# Exploring substitutions in a nanobody against a Dabb family protein

The target is a Dabb family protein from an unclassified Aureispira, possibly a single domain of it.

Target sequence: MGCKLEKMLRHIVLFKIFDPEHNIPKAMAFFYTLPEIEEVQHFSLQQDQDSILLYTEFESKAALKIYLEHDIHTEVKRNTERLIEEKKIFDF

Starting nanobody, numbered sequentially: QVKLQQSGGGLVQPGGSLRLSCAASESISGKHSMGWYRQAPGNQRELVATIYRYGYTYYADSVKGRFTISRDNAKNTVYLQMNNLEPGDTAVYYCNLFIFRLGVPPKDYWGQGTQVTVSS

Backbone model:
């Protein structure tokens, strides 16, 4: 089971950031702790002047659930949620 | 309390190069974020470059390809190599250290500022 042909579950979040000159570096610093969560199979961040794109991949919906409930993810959310003006989530 | 001591800077002709340094008074880890900001007279302070955990970097569009941020954790120092300098790069440059640990409130530290002047 778990052959190399299985499609990963992609969890992609686009964040628009309040006061981006000061807050994007802070949010990015927190987001870069997320790959420490074992279930994350692929991780990347992109930023522009007012937005951050968070790209993650997981083996399953169960793995994604573990990630979302992980203490690291919870702490990141707690420290970044007030910096975020808007977010859009794309799972596929 | 971390102190950031900046050095480098000065007067240079267009097309020249400078290297800015920012040394922390305490051990810093590759897990902390460090960056460079600049402020020209009459302008708001703007982000120039950031180096994040794992060595990922970001550069403002105005400096991409000309500036390089790097970090030497053994020396507790971040650098900004500035090449092909232009008059628009004239500003006071500030280094920033952003420290956070899970479960502890995050904290910003700022250097004293270093003048960079690019004049024809």
């Amino acid at each position: 089971m778990g052959c190399k042909l299985e499609k990963m579950l992609r969890h992609i979040v686009l964040f628009k950031i309040f006061d981006p000159e000061h807050n994007i570096p802070k949010a990015m610093a927190f987001f870069y702790t997320l790959p420490e969560i074992e279930e994350v199979q692929h991780f990347s961040l992109q930023q522009d002047q007012d937005s951050i794109l968070l790209y993650t991949e997981f083996e399953s919906k169960a793995a994604l659930k573990i990630y979302l409930e992980h203490d690291i993810h919870t702490e990141v959310k707690r420290n970044t949620e007030r910096l975020i003006e808007e977010k859009k989530i794309f799972d596929f | 309390q971390v102190k950031l001591q900046q050095s480098g800077g000065g007067l240079v002709q267009p097309g020249g190069s400078l290297r800015l340094s920012c040394a922390a008074s305490e051990s810093i880890s590759g897990k902390h974020s460090m960056g460079w900001y600049r402020q020209a007279p009459g302008n708001q302070r703007e982000l120039v470059a950031t180096i994040y955990r794992y060595g990922y970097t970001y550069y403002a569009d105005s400096v991409k390809g000309r500036f390089t941020i790097s970090r030497d954790n053994a020396k507790n120092t971040v650098y900004l190599q500035m090449n092909n300098l232009e008059p628009g790069d004239t500003a006071v440059y500030y280094c920033n250290l952003f420290i956070f640990r899970l479960g502890v409130p995050p904290k910003d530290y700022w250097g004293q500022g270093t003048q960079v002047t690019v004049s024809s």

All structures and binding verdicts here come from computation, with no experimental measurement behind them.

## Step 1: F98->L

The binder's F98, in CDR3, rests against target K26, A29 and F30. With leucine there, the design is far inferior by the score. No reliable pose emerges, perhaps because leucine cannot cover the same patch as the ring.

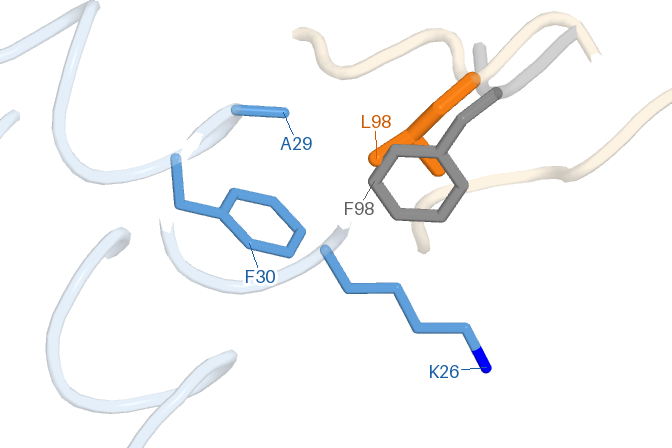
F98->L beside target K26, A29 and F30, with the old side chain gray, the new one orange and target residues blue. In every panel, a dashed line is a polar contact in that particular model; the text goes by what most predictions agree on, which may be fewer bonds.

## Step 2: Y56->H, Y58->V, D108->P

In CDR2, Y56 touches target Y32 and Y58 touches target Q47, while D108 in CDR3 forms a salt bridge with target K26. These substitutions are expected to hurt greatly. The binder's placement becomes uncertain. Proline cannot keep the bridge, but three simultaneous changes obscure the cause.

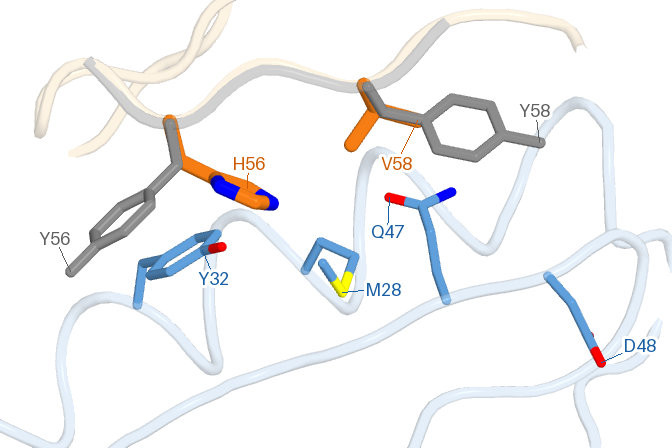
Y56->H and Y58->V overlaid on the parent pose, near target M28, Y32 and Q47.

## Step 3: S33->N

S33, in CDR1, only grazes target A29. The asparagine variant scores as far inferior and has no dependable pose. There may be little room for a larger side chain.

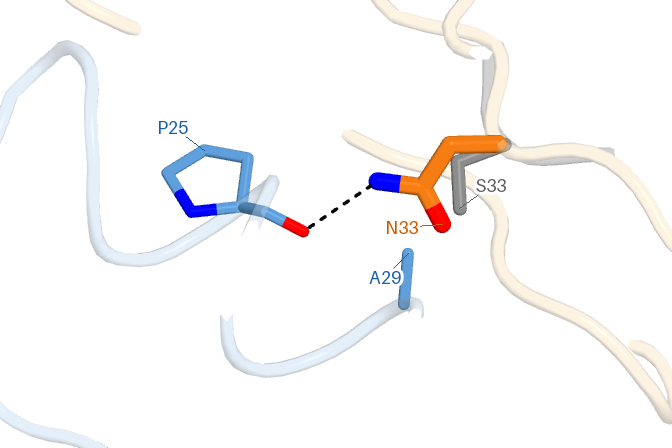
S33->N near target P25 and A29.

## Step 4: Y58->L

The binder's Y58 lies against target Q47. Leucine is expected to help greatly, and this variant becomes the parent sequence.

L58 touches both target Q47 and P25. Binder Y52 trades its hydrogen bond with Q47 for one with the P25 backbone, Y54 reaches target P35, and F100 exchanges target A29 for E75. Framework L47 loses its backbone hydrogen bond to target E21. The smaller hydrophobic side chain probably lets the interface settle more snugly.

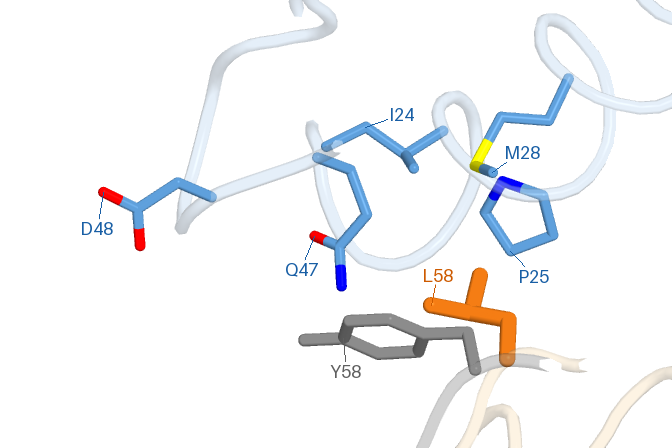
Y58->L among target P25, M28 and Q47.

## Step 5: H32->L, Y52->F, F100->W

H32 in CDR1 has no stable contact. Y52 in CDR2 hydrogen-bonds to the target's P25 backbone and touches its M28, A29 and Y32. F100 in CDR3 meets target F30, T33, E75 and V76. The combination is superior by the score and is carried forward.

L32 now reaches target A29 and F30. F52 keeps the same neighbors without the hydrogen bond, W100 keeps its partners, and Y54 leaves target P35. Extra nonpolar burial may explain the gain, though no single substitution can be credited.

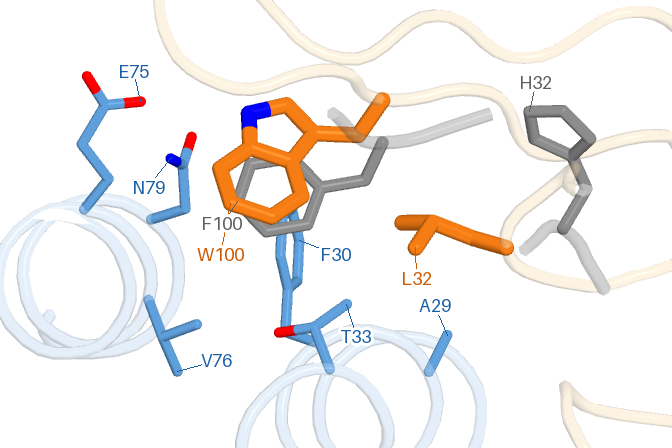
F100->W and H32->L near target A29, F30, T33, E75 and V76.

## Step 6: R53->F

R53, in CDR2, forms a salt bridge with target E36. Phenylalanine is expected to hurt badly, and no convincing pose results. With the loop as it stands, the charge pair may help hold it in place.

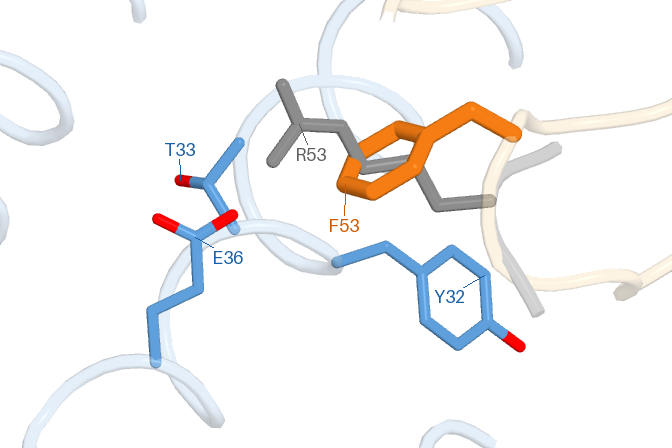
R53->F overlaid on the parent pose, near target Y32, T33 and E36.

## Step 7: F98->V

F98 still covers target K26, A29 and F30. By the score, valine is far inferior. As with leucine, the pose is unreliable, suggesting that a small aliphatic side chain leaves this patch underfilled.

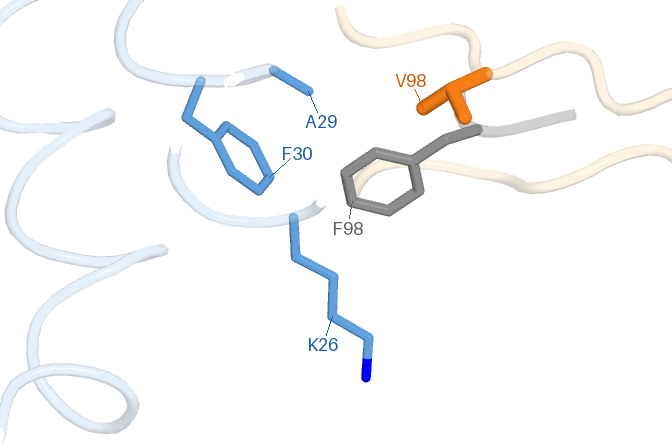
F98->V beside target K26, A29 and F30.

## Step 8: L102->H

L102, in CDR3, leans on a target helix at D71, I72 and E75. Histidine is expected to hurt substantially. It keeps D71 and E75 but loses I72, plausibly because a flat ring fits that hydrophobic neighbor less well.

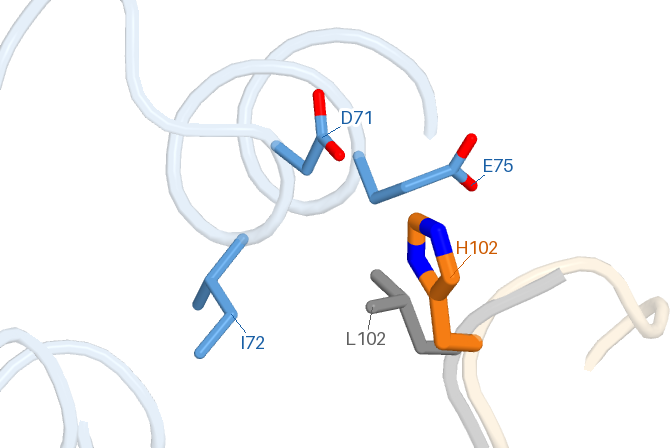
L102->H beside target D71, I72 and E75.

## Step 9: S33->K, Y54->F, G103->K, D108->I

Binder S33 brushes target A29, and Y54 touches target Y32. The G103 backbone hydrogen-bonds to target E75, and D108 pairs with target K26. The variant is far inferior by the score and cannot be placed with confidence. Crowding at binder position 33, lost glycine flexibility or the missing salt bridge could each contribute.

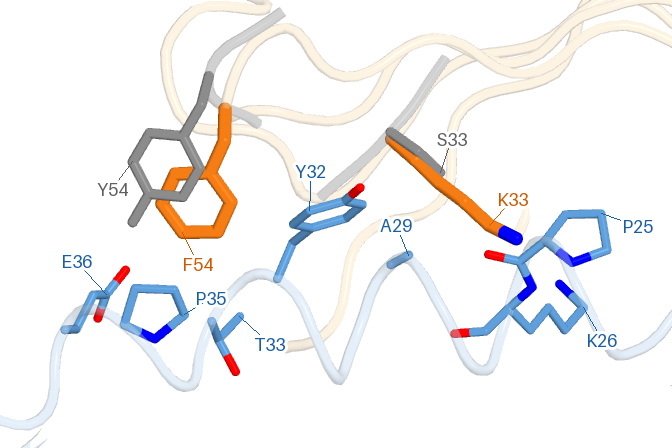
Y54->F and S33->K overlaid on the parent pose, near target A29, Y32 and E36.

## Step 10: K31->V, R53->F, Y54->N, Y56->N

K31 in CDR1 makes no lasting contact, R53 pairs with target E36, and Y54 and Y56 both touch target Y32. Together the substitutions are expected to help, giving a new parent sequence.

V31 has no steady partner either. F53 lies against target Y32 and T33, both asparagines touch Y32, and N56 adds a hydrogen bond to it. R53->F alone scored far lower, so context matters: shrinking the nearby tyrosines may give the new ring room.

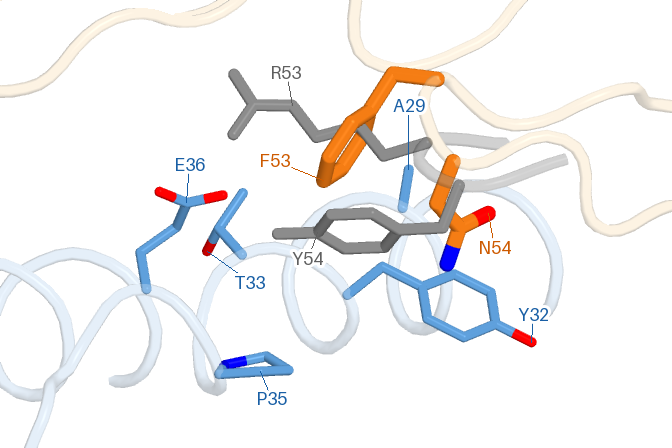
R53->F and Y54->N near target Y32, T33 and E36.

## Step 11: T50->R

T50, in CDR2, makes glancing contact with target P25. Arginine is far inferior by the score, with no trustworthy pose. A long, charged side chain probably fits poorly beside this nonpolar spot.

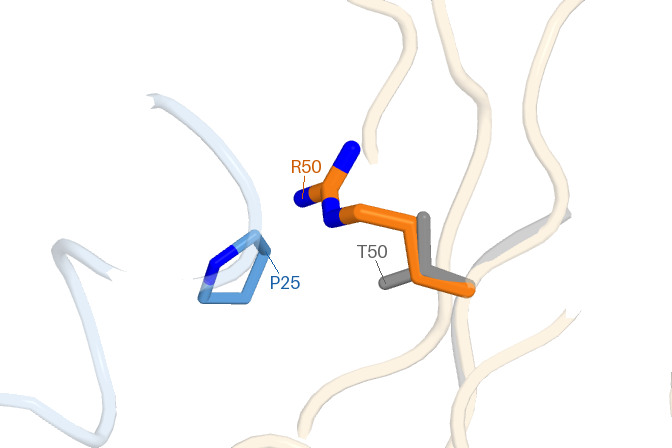
T50->R overlaid on the parent pose, near target P25.

## Step 12: F98->W

F98 sits against target K26, A29 and F30. Tryptophan is expected to hurt greatly. It keeps all three partners, and F53 gains target E36. However, framework R45 and L47 lose backbone hydrogen bonds to target H22 and E21, and binder E46 moves away from the like-charged E21. The larger ring may push the framework off the target.

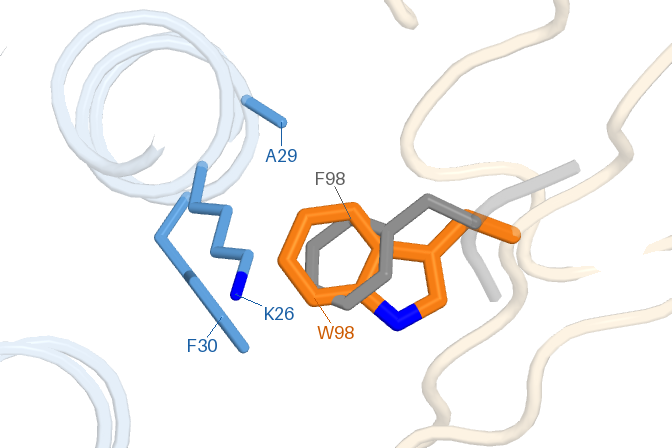
F98->W beside target K26, A29 and F30.

## Step 13: F53->I, F98->L, W100->Y, G103->A

F53 touches target Y32 and T33, and F98 covers target K26, A29 and F30. W100 spans target F30, T33, E75 and V76, while G103 hydrogen-bonds to E75. The score rates this variant far inferior.

I53 keeps only T33, and L98 only K26. A103 loses steady contact, and L102 leaves target D71 and I72. Y100 keeps F30 and hydrogen-bonds to target E75 and N79, which apparently cannot offset so much lost packing.

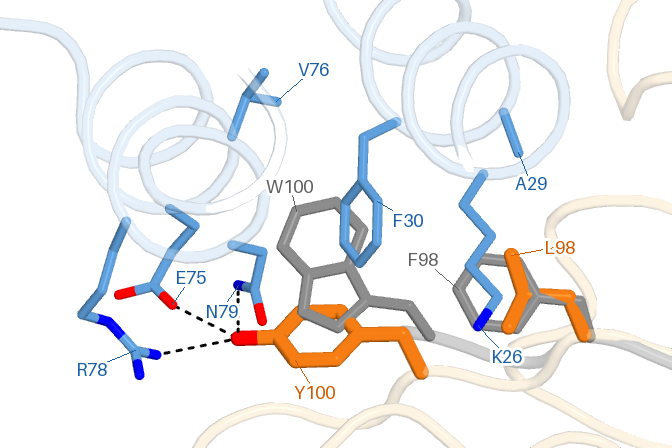
W100->Y and F98->L near target K26, F30, E75 and N79.

## Step 14: N54->D, N56->V, F98->Y

Both CDR2 asparagines touch target Y32, N56 with a hydrogen bond, and F98 meets target K26, A29 and F30. This set is expected to hurt considerably. The new residues keep those neighbors, but valine cannot make the hydrogen bond. L47 also loses its bond to target E21, and P106 leaves target N79. These losses may add up.

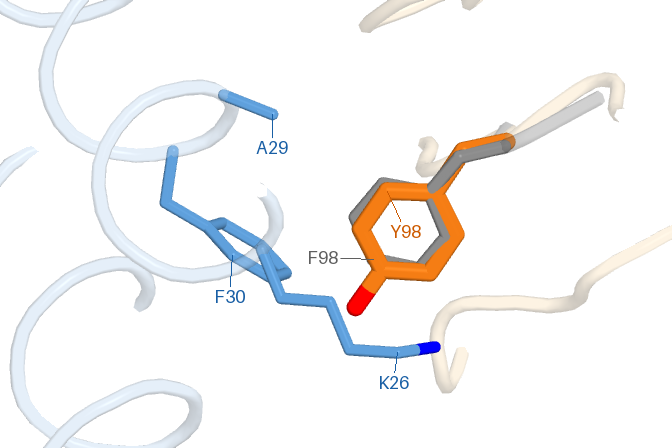
F98->Y beside target K26, A29 and F30.

## Step 15: L32->Q, F53->Y, L102->M

Binder L32 touches target A29 and F30, F53 meets target Y32 and T33, and L102 contacts target D71, I72 and E75. The result is far inferior by the score.

M102 keeps its partners, and Y53 hydrogen-bonds to target E36 and the Y32 backbone. Yet Q32 only skims target A29 and T33, and L58 loses target P25. Weaker nonpolar packing is a plausible cause.

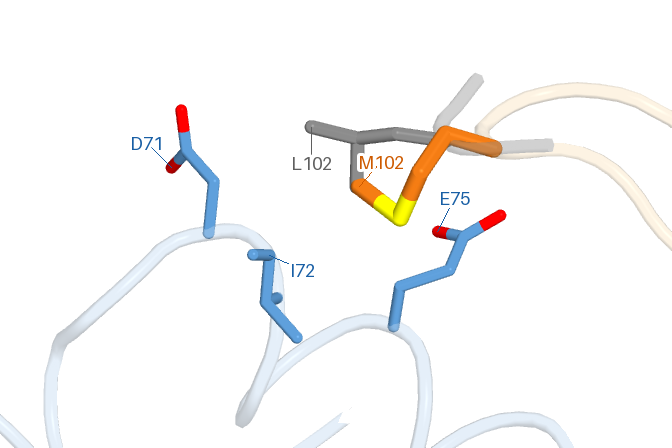
L102->M beside target D71, I72 and E75.

## Step 16: T50->V, N56->Y, G103->S, D108->E

T50 grazes target P25, N56 and G103 hydrogen-bond to target Y32 and E75 respectively, and D108 pairs with target K26. The substitutions are expected to hurt greatly.

The binder adopts another pose: V50 meets target F90 and F92, Y56 meets target Y55, E108 pairs with target K88, and S103 has no stable partner. Disturbing several polar anchors together may unsettle the original fit.

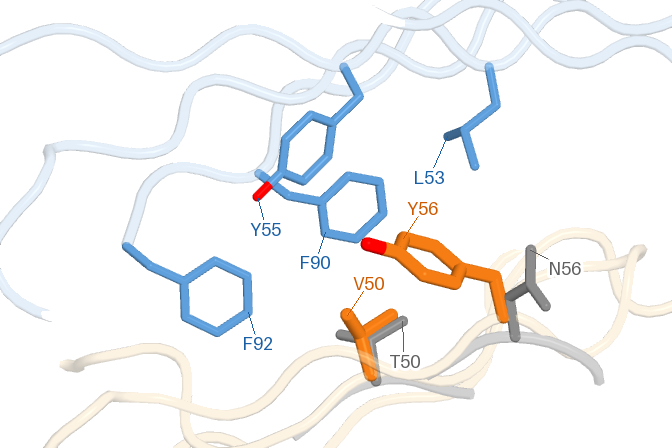
N56->Y and T50->V near target Y55, F90 and F92, with the parent overlaid on the new pose.

## Step 17: L102->Y

L102 rests on target D71, I72 and E75. Tyrosine is inferior by the score. Like histidine, it loses I72. W100 also loses target V76, and G103 its hydrogen bond to E75, suggesting that the ring displaces the loop.

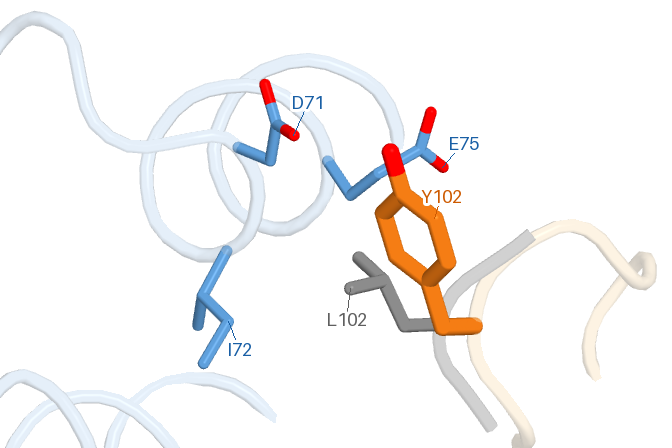
L102->Y beside target D71, I72 and E75.

## Step 18: L32->Q, N54->S, F98->Y, D108->N

Binder L32 and F98 share target A29 and F30, F98 and D108 both engage target K26, and N54 touches target Y32. This combination is expected to hurt severely.

The pose changes, with Q32 at target L14, S54 at target Q46, Y98 at target L14 and K88, and N108 hydrogen-bonded to K88. Added polarity and the lost salt bridge may both disfavor the original site.

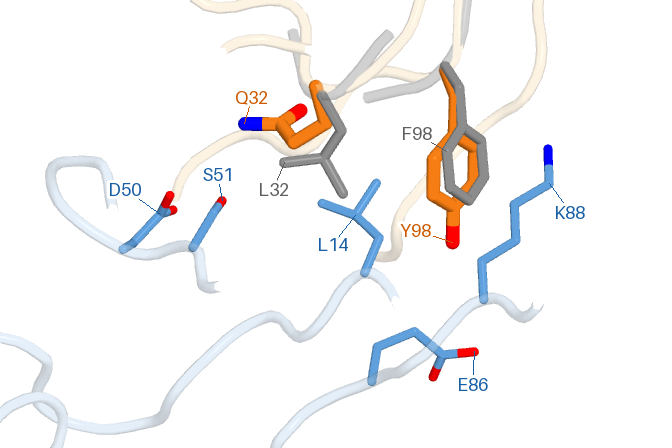
F98->Y and L32->Q near target L14 and K88, with the parent overlaid on the new pose.

## The final design

The best design comes from step 10 and carries K31->V, H32->L, Y52->F, R53->F, Y54->N, Y56->N, Y58->L and F100->W. It is far superior to the start by the score, and its interface is predicted with confidence.

Final sequence: QVKLQQSGGGLVQPGGSLRLSCAASESISGVLSMGWYRQAPGNQRELVATIFFNGNTLYADSVKGRFTISRDNAKNTVYLQMNNLEPGDTAVYYCNLFIWRLGVPPKDYWGQGTQVTVSS

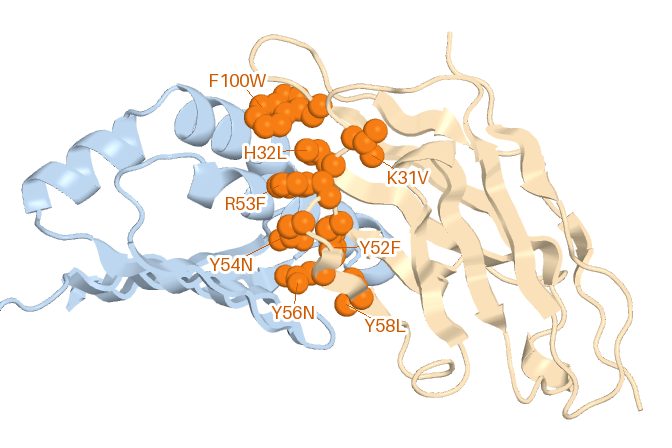
The final complex, with the target pale blue, the binder pale orange and substituted side chains as orange spheres.

## What this target wants

The predictions favor hydrophobic coverage of the target's helical face from P25 to T33, supplied by binder L32, F52, F53, L58, F98 and W100. Position 98 prefers phenylalanine to smaller or larger side chains, and leucine at 102 reaches target I72 where rings do not. F53 is favored only in combination, here alongside asparagines at 54 and 56.

The best design also keeps polar links from N56, G103 and D108 to target Y32, E75 and K26, and from the framework backbone to target E21 and H22. The predictions discourage enlarging binder S33, placing arginine at 50, and giving up nonpolar packing for extra hydrogen bonds.